Q: What is the target, and what are the starting contacts?

The target sequence is: FYVHLKNLSLNTNKRDLRNLFRDTDLTNDQIKFVYKDERRTRYAFVMFKNQKDYNTALGLHKTVLQYRPVLIDPVSR

The starting antibody Fv, with chains VH and VL, is: VH: QVQLVQSGAEVKKPGASVKVSCKGSGYTFTDYYMHWVRQAPGQRLEWIGEINPYSGRTKYNQKFKGRVTLTVDISASTAYMELSSLRSEDTAVYYCARDEGYYDAFDIWGQGTLVTVSS VL: DVVMTQSPLSLPVTPGEPASISCRSSQSLVYSEGYTYLSWYLQKPGQSPQLLIYKVSNRDSGVPDRFSGSGSGTDFTLKISRVEAEDVGVYYCMQGTHWPYTFGQGTKVEIK

Predicted starting complex, target first:
């Protein structure tokens, strides 16, 4: 179960994302920031181990993190 | 209001160095890459490099072969470009430009700093 | 380096008429997962460049809807549906897909 995070602050770290998704069972190995040729982007992918956590994460769409509304989209299967 | 304000024009001799400043205001300075671009008289725009103001990481156009150094002072919301071993062909207007980072496009530009290299 | 080639280099226009500027790249500008980092800038006389279009076809905030971008791969176009006097200046395309980032040589738009 994957979500695509968009519009992240360049300052966002994995601890910030664990706190955003604090109602899920999320660990650092489930979070992958997207890089363009070693350059940090505003994108990340997060894998959830179950449907409940995945639905919880999608419900946080447009939550403000570090002054930016985080866009949370499903990854198609 | 988002602004980038650069230091004033400079006149240098060949072999000298120049350091141009770029102060950002009206936005979170560390949340946007800063780029430097130059334009020699009658020439196209030329990308020099970028810096991540949060981490200090840089990427340079290899054309400048270690002559350029990009730095930031986060507390002053200011980026710097230093170009060493100046030559007459380095005569140009130097711009700082903010990268929105979501689009890889330069949405805010400084006013430009003319650097003249002459003997 | 990716070479960006603009055509025409000079474009005299009559106010109220359309204008079209071509930009071609020596390599595909499609990055992984389909993103294309092609942007357009206007440098008015005596001013710094200003962003018009990002990611091929998206207008920056405050850019009039008479400006539109299109294209894919290596071939890109900026169109001005009805040129106005304030549109004069030099138009540049830029690619941000490959390092180093590179610009076209510019297209000077002027009123005839």
């Amino acid at each position: 179960f994957y979500v695509h995070l968009k519009n992240l602050s360049l300052n966002t770290n994995k601890r910030d994302l664990r706190n955003l998704f604090r109602d899920t069972d999320l660990t650092n190995d489930q979070i992958k920031f997207v890089y363009k040729d070693e350059r940090r982007t505003r994108y990340a992918f997060v894998m959830f181990k179950n449907q409940k956590d995945y639905n919880t994460a999608l419900g946080l769409h447009k939550t403000v993190l570090q002054y930016r509304p985080v866009l949370i989209d499903p990854v198609s299967r | 209001q988002v602004q980038l304000v650069q230091s004033g024009a400079e006149v240098k001799k060949p072999g000298a160095s120049v350091k141009v400043s770029c102060k950002g205001s009206g936005y979170t300075f560390t949340d946007y890459y800063m780029h430097w671009v130059r334009q020699a008289p009658g020439q196209r725009l030329e990308w020099i490099g970028e810096i991540n103001p949060y981490s200090g990481r840089t990427k340079y156009n290899q054309k400048f072969k270690g002559r350029v150094t990009l730095t930031v002072d986060i507390s002053a919301s200011t980026a710097y470009m230093e170009l060493s071993s100046l030559r007459s062909e380095d005569t140009a207007v130097y711009y700082c430009a903010r990268d929105e980072g979501y689009y890889d496009a330069f949405d805010i530009w400084g006013q430009g700093t003319l650097v003249t290299v002459s003997s | 380096d990716v070479v960006m080639t603009q055509s025409p280099l000079s474009l005299p226009v009559t106010p109220g008429e359309p204008a079209s500027i071509s930009c071609r790249s020596s390599q595909s500008l499609v990055y992984s997962e389909g993103y294309t980092y092609l942007s357009w800038y206007l440098q008015k006389p005596g001013q710094s460049p200003q962003l018009l279009i990002y990611k091929v076809s998206n207008r920056d905030s405050g850019v009039p809807d008479r400006f539109s971008g299109s294209g894919s791969g290596t071939d890109f176009t900026l169109k001005i549906s009805r040129v106005e006097a304030e549109d004069v200046g030099v138009y540049y395309c830029m690619q941000g897909t490959h390092w180093p980032y590179t610009f076209g040589q510019g297209t000077k738009v002027e009123i005839k």

A: The target comes from mouse RNA-binding protein 12B-A (Rbm12b1). The site spans strands and loops and is rich in positive charge, with K6 and R68 on strands and K36, R39 and R42 in a loop. Every structure and outcome here comes from computation, not from an assay. Numbering is sequential along each chain, and binder residues carry a VH or VL label.

The starting design meets that charge with acids. VH E50, D99 and D104 form salt bridges to target R39, and VH D104 also reaches target K36. VH D31 pairs with target R42 and R68, and VH E100 with target R68. Among the aromatics, VH Y102 rests on target K6 and Y43, and VL Y31 on target K36. This design is our initial reference, the running best against which each round is judged.

Q: What does VH R57->D + VH Y103->D do?

A: The prediction is essentially unchanged, so the reference stays. Neither position holds a consistent target contact before or after. Elsewhere, VH D104 settles against target K36, and VL Y35 gains a hydrogen bond to target K6 and contact with Y43, without a net benefit.

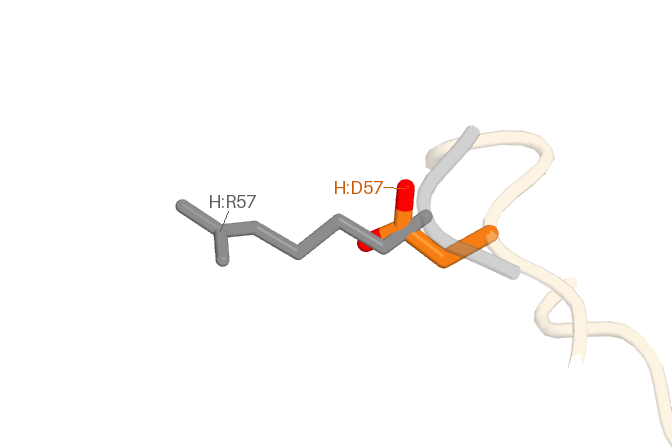
VH R57->D, with no target residue near enough to draw; close-ups show old side chains in gray, new ones in orange and target residues in blue. Each close-up shows one of several predicted models, with close polar atoms joined by dashes; a bond that most other predictions lack is treated as absent in the text.

Q: And VH R57->D + VH Y103->G?

A: This pair comes out behind in the prediction. The model cannot place the binder reliably, so contacts offer no explanation. Only VH 103 differs from the previous round, which suggests that glycine's flexibility may unsettle CDR-H3.

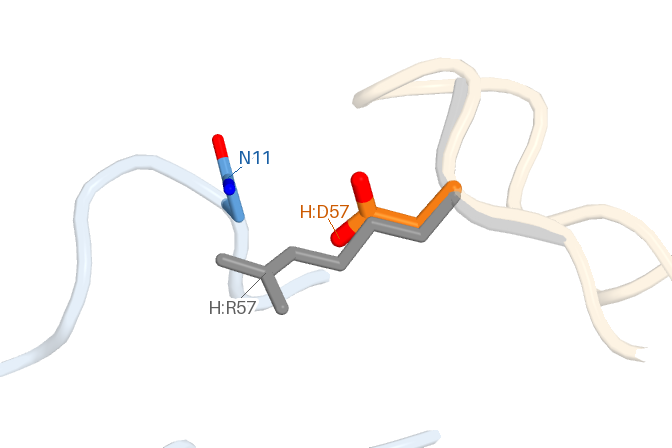
VH R57->D with target N11, the old binder superimposed on the new pose.

Q: What about VH R57->D + VH D104->Y?

A: It is predicted to diminish binding. Tyrosine cannot form the salt bridges that VH D104 makes with target K36 and R39, and it is much bulkier. Either could matter, but the new arrangement is too uncertain to tell.

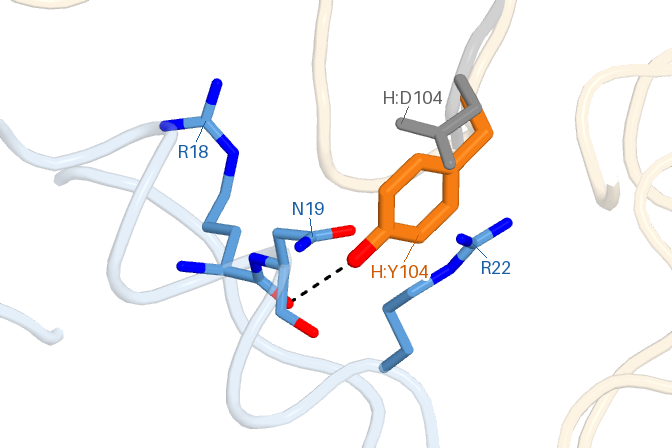
VH D104->Y with target R18, N19 and R22, the old binder superimposed on the new pose.

Q: How does VH R57->D + VH D104->E fare?

A: It comes out level with the reference and is not kept. Glutamate preserves the negative charge that faces target K36 and R39, with a longer reach. Whether the salt bridges survive is unknown, because the pose is unresolved.

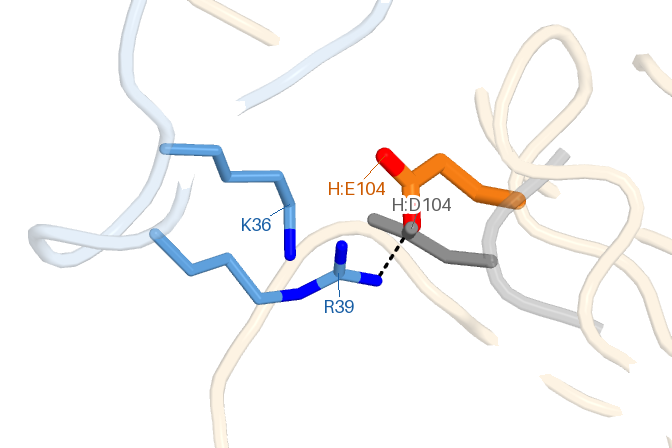
VH D104->E beside target K36 and R39.

Q: And VH R57->D + VH D104->W?

A: By the model, this design is less likely to bind. Again there is no dependable geometry. Tryptophan and tyrosine both put a large ring in place of a small acid, so a poor fit near target K36 and R39 is plausible.

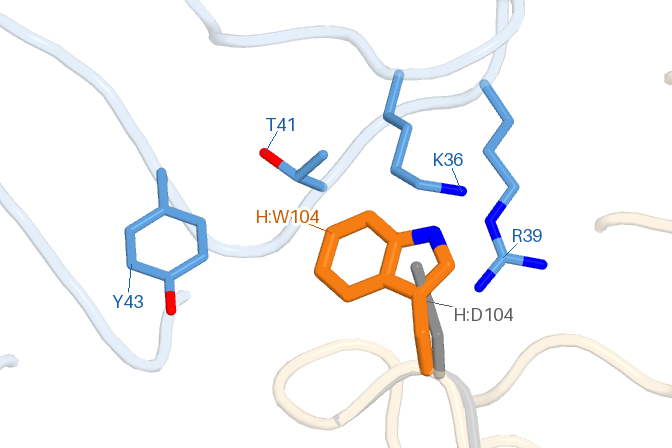
VH D104->W with target K36, R39, T41 and Y43.

Q: What happens with VH R57->D + VH E100->Y?

A: The predicted effect is slightly positive, and both edits enter the reference. VH 100 keeps its backbone hydrogen bond to target R42, while its salt bridge to target R68 becomes a hydrogen bond. VL Y35 gains contact with target Y43, and VL Y101 a hydrogen bond to target R39. VH D57 has no lasting partner, and the small gain cannot be assigned firmly to either edit.

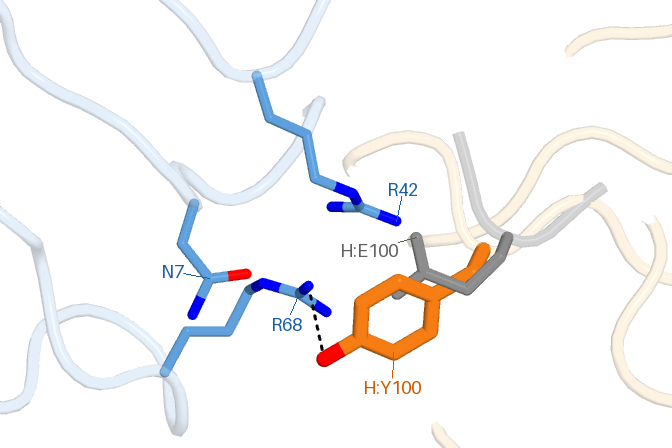
VH E100->Y with target N7, R42 and R68.

Q: From that reference, what does VH Y100->E + VH D104->H do?

A: It falls far behind in the prediction, with no trustworthy pose. The first edit only restores the starting glutamate, so suspicion falls on the histidine. It replaces the acid paired with target R39 by another ring, this one mostly neutral.

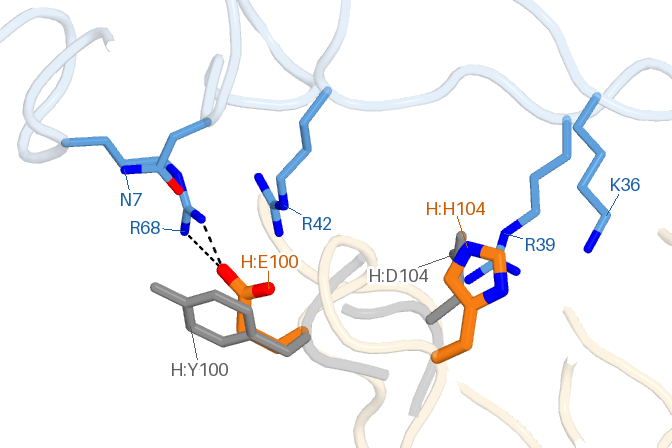
VH Y100->E + VH D104->H with target N7, K36, R39, R42 and R68.

Q: And VH Y100->E + VL S39->N?

A: This one is inferior by the score. VL S39 has no regular contact with the target, and the edited complex is too uncertain to read, so the contacts leave the loss unexplained.

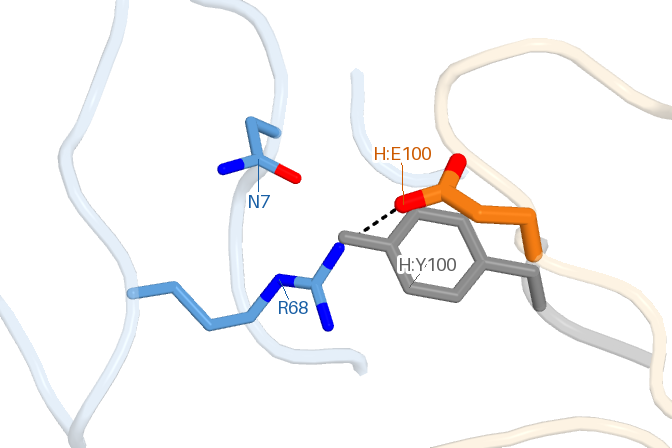
VH Y100->E with target N7 and R68.

Q: What about VH Y100->E + VH D104->L?

A: The predicted effect is neutral, and the reference holds. VH E100 regains its salt bridge to target R68. VH L104 gives up the salt bridge to target R39 but lies against K36 and R39, whose long side chains offer nonpolar surface. VH Y102 shifts from target K6 and N7 toward R42, among other adjustments.

Charge at VH 104 therefore seems dispensable. With glutamate and leucine tolerated, ring shape is a likelier reason for the tyrosine, tryptophan and histidine results.

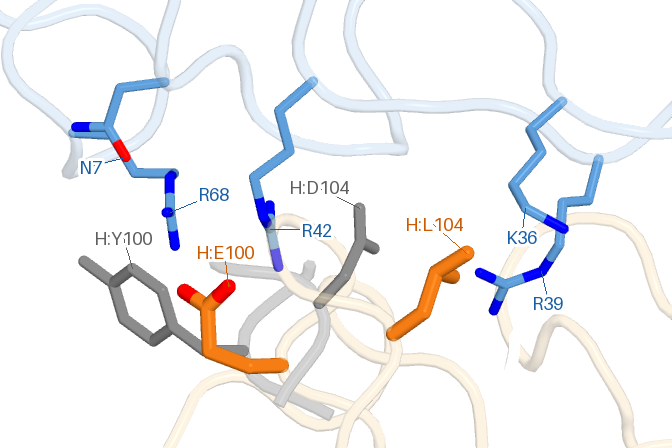
VH Y100->E + VH D104->L with target N7, K36, R39, R42 and R68.

Q: How does VH Y100->E + VH Y103->F compare?

A: It roughly ties by the score and is not carried forward. The VH E100 salt bridge to target R68 returns, while VL hydrogen bonds to target D37, R39 and Y43 disappear. Neither ring at VH 103 engages the target consistently. Glutamate and tyrosine look nearly interchangeable at VH 100, which points to VL S39->N as the likely cause of that earlier loss.

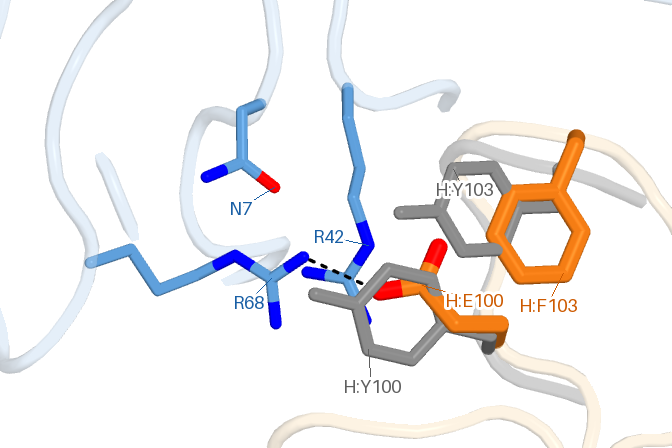
VH Y100->E + VH Y103->F with target N7, R42 and R68.

Q: What does VH Y54->S + VH D57->Y + VH Y100->E + VH Y102->W do?

A: The set is predicted to boost binding and becomes the reference. VH Y57 lies against target E38 and R39, where aspartate had no stable contact. VH W102 keeps target K6 and N7 and trades Y43 for L71, and VH E100 again pairs with target R68. In exchange, VH S54 only grazes target L10 and N11, where tyrosine rested on N11. Hydrogen bonds to the target D37 backbone also go, and VL Y35 loosens from target Y43.

A ring covering the long side chains of target E38 and R39 is a plausible source of the gain, but no edit is isolated.

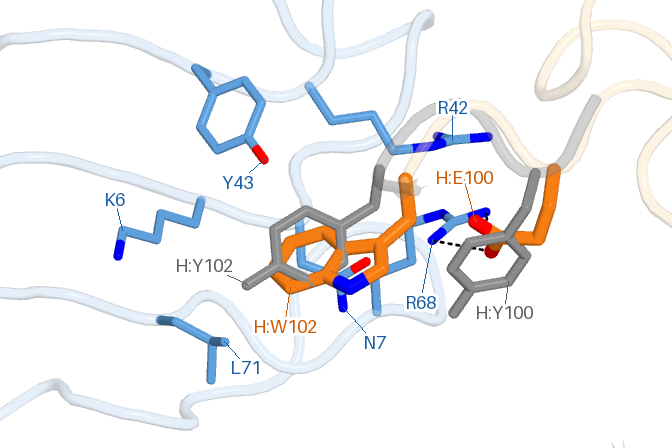
VH Y102->W + VH Y100->E with target K6, N7, R42, Y43, R68 and L71.

Q: And VL Y35->N?

A: The prediction hardly moves, so tyrosine stays. In this reference VL Y35 only brushes target Y43, so there is probably little to lose when asparagine falls out of contact. VH W102 also picks up target R42.

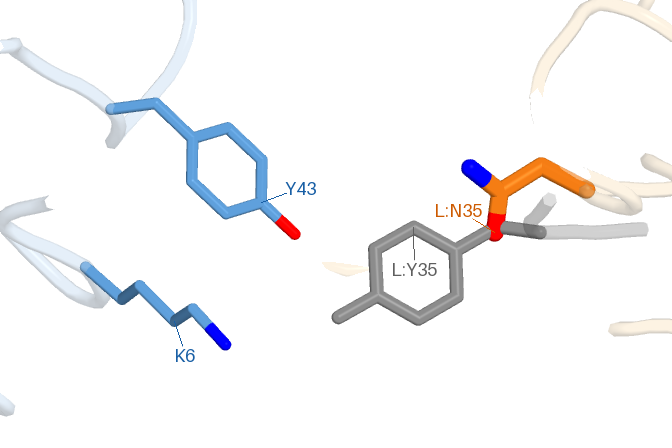
VL Y35->N with target K6 and Y43.

Q: What about VH G101->Q?

A: By the model, it is about as likely to bind as the reference, which is retained. Glycine just skims target R42, whereas glutamine lies along R39, T41 and R42 and hydrogen-bonds to the R42 backbone. VL also gains hydrogen bonds to target H4, K6 and R39. However, VH E100 loses its backbone bond to target R42, VH Y32 its bond to target R68, and VH W102 its contact with target N7. The gains and losses may cancel.

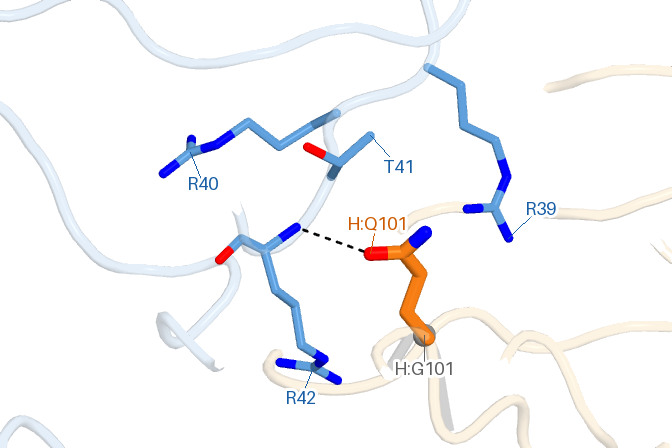
VH G101->Q with target R39, R40, T41 and R42.

Q: How does VH W102->Y + VL G34->D + VL H98->R fare?

A: It draws level in the prediction, and none of it is kept. VH Y102 sits on target N7 and Y43, leaving K6 and L71. VL D34 finds no steady partner, and VL R98 scarcely reaches target K36. Among the other shifts, VH K59 gains a salt bridge to target D37 while VH D104 loses its own to target R39, apparently another even trade.

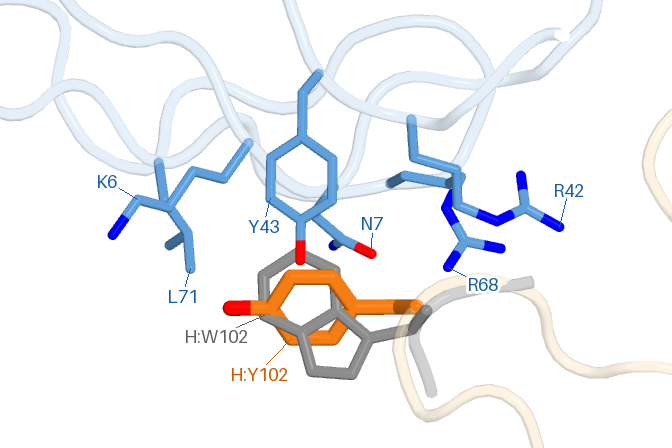
VH W102->Y with target K6, N7, R42, Y43, R68 and L71.

Q: And VH Y57->W + VH W102->Y + VL Y31->W?

A: This combination comes out ahead in the prediction and becomes the reference. VH W57 keeps the contact with target E38 and R39, and VH Y102 rests on target K6 and Y43, giving up N7 and L71. Where VL Y31 lay against target K36 alone, tryptophan spans V34, K36 and Y43. VL W99 adds contact with target D37, and VL Y101 a hydrogen bond to target R39. Broader aromatic coverage may explain the gain, though the edits share the credit.

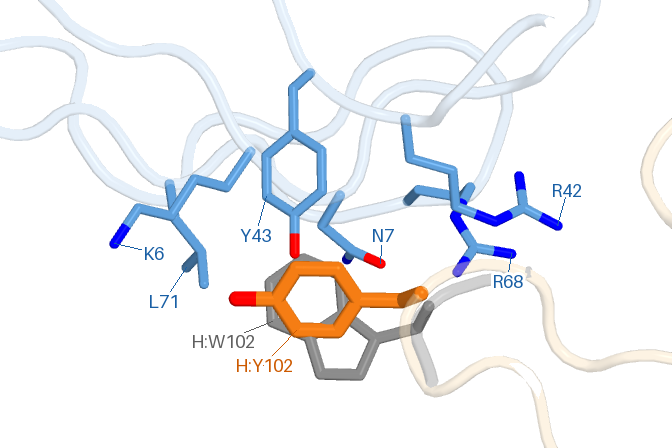
VH W102->Y amid target K6, N7, R42, Y43, R68 and L71.

Q: Which design is best overall?

A: It is that latest reference: VH: QVQLVQSGAEVKKPGASVKVSCKGSGYTFTDYYMHWVRQAPGQRLEWIGEINPSSGWTKYNQKFKGRVTLTVDISASTAYMELSSLRSEDTAVYYCARDEGYYDAFDIWGQGTLVTVSS VL: DVVMTQSPLSLPVTPGEPASISCRSSQSLVWSEGYTYLSWYLQKPGQSPQLLIYKVSNRDSGVPDRFSGSGSGTDFTLKISRVEAEDVGVYYCMQGTHWPYTFGQGTKVEIK

Its net edits are VH Y54->S + VH R57->W + VL Y31->W. It is far superior to the start by the score, and its modelled interface is moderately confident.

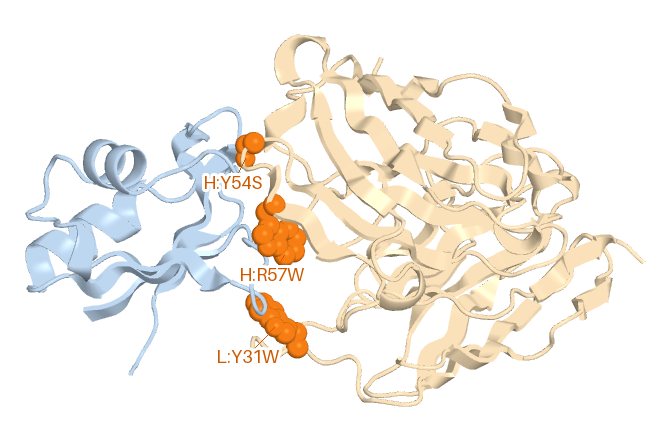
The whole final complex, with the target pale blue, the binder pale orange and side chains that differ from the start as orange spheres.

Q: So what does this target want from a binder?

A: The predictions favor acids facing its basic residues, surrounded by aromatic rings. VH D31 and E100 serve target R42 and R68, while VH E50, D99 and D104 gather around target R39, with VH Y33 alongside. Of these, only VH 100 and 104 are varied: the former also accepts tyrosine, and the latter glutamate or leucine.

The clearest predicted gains come in combinations that put tyrosine or tryptophan at VH 57, over target E38 and R39, and tryptophan at VL 31, over target V34, K36 and Y43. VH 102 works with either ring near target K6, and VH 54 can be small.

The predictions argue against rings at VH 104, glycine at VH 103 and probably asparagine at VL 39. They show no clear reward for acids without a target partner, or for new contacts that displace existing ones.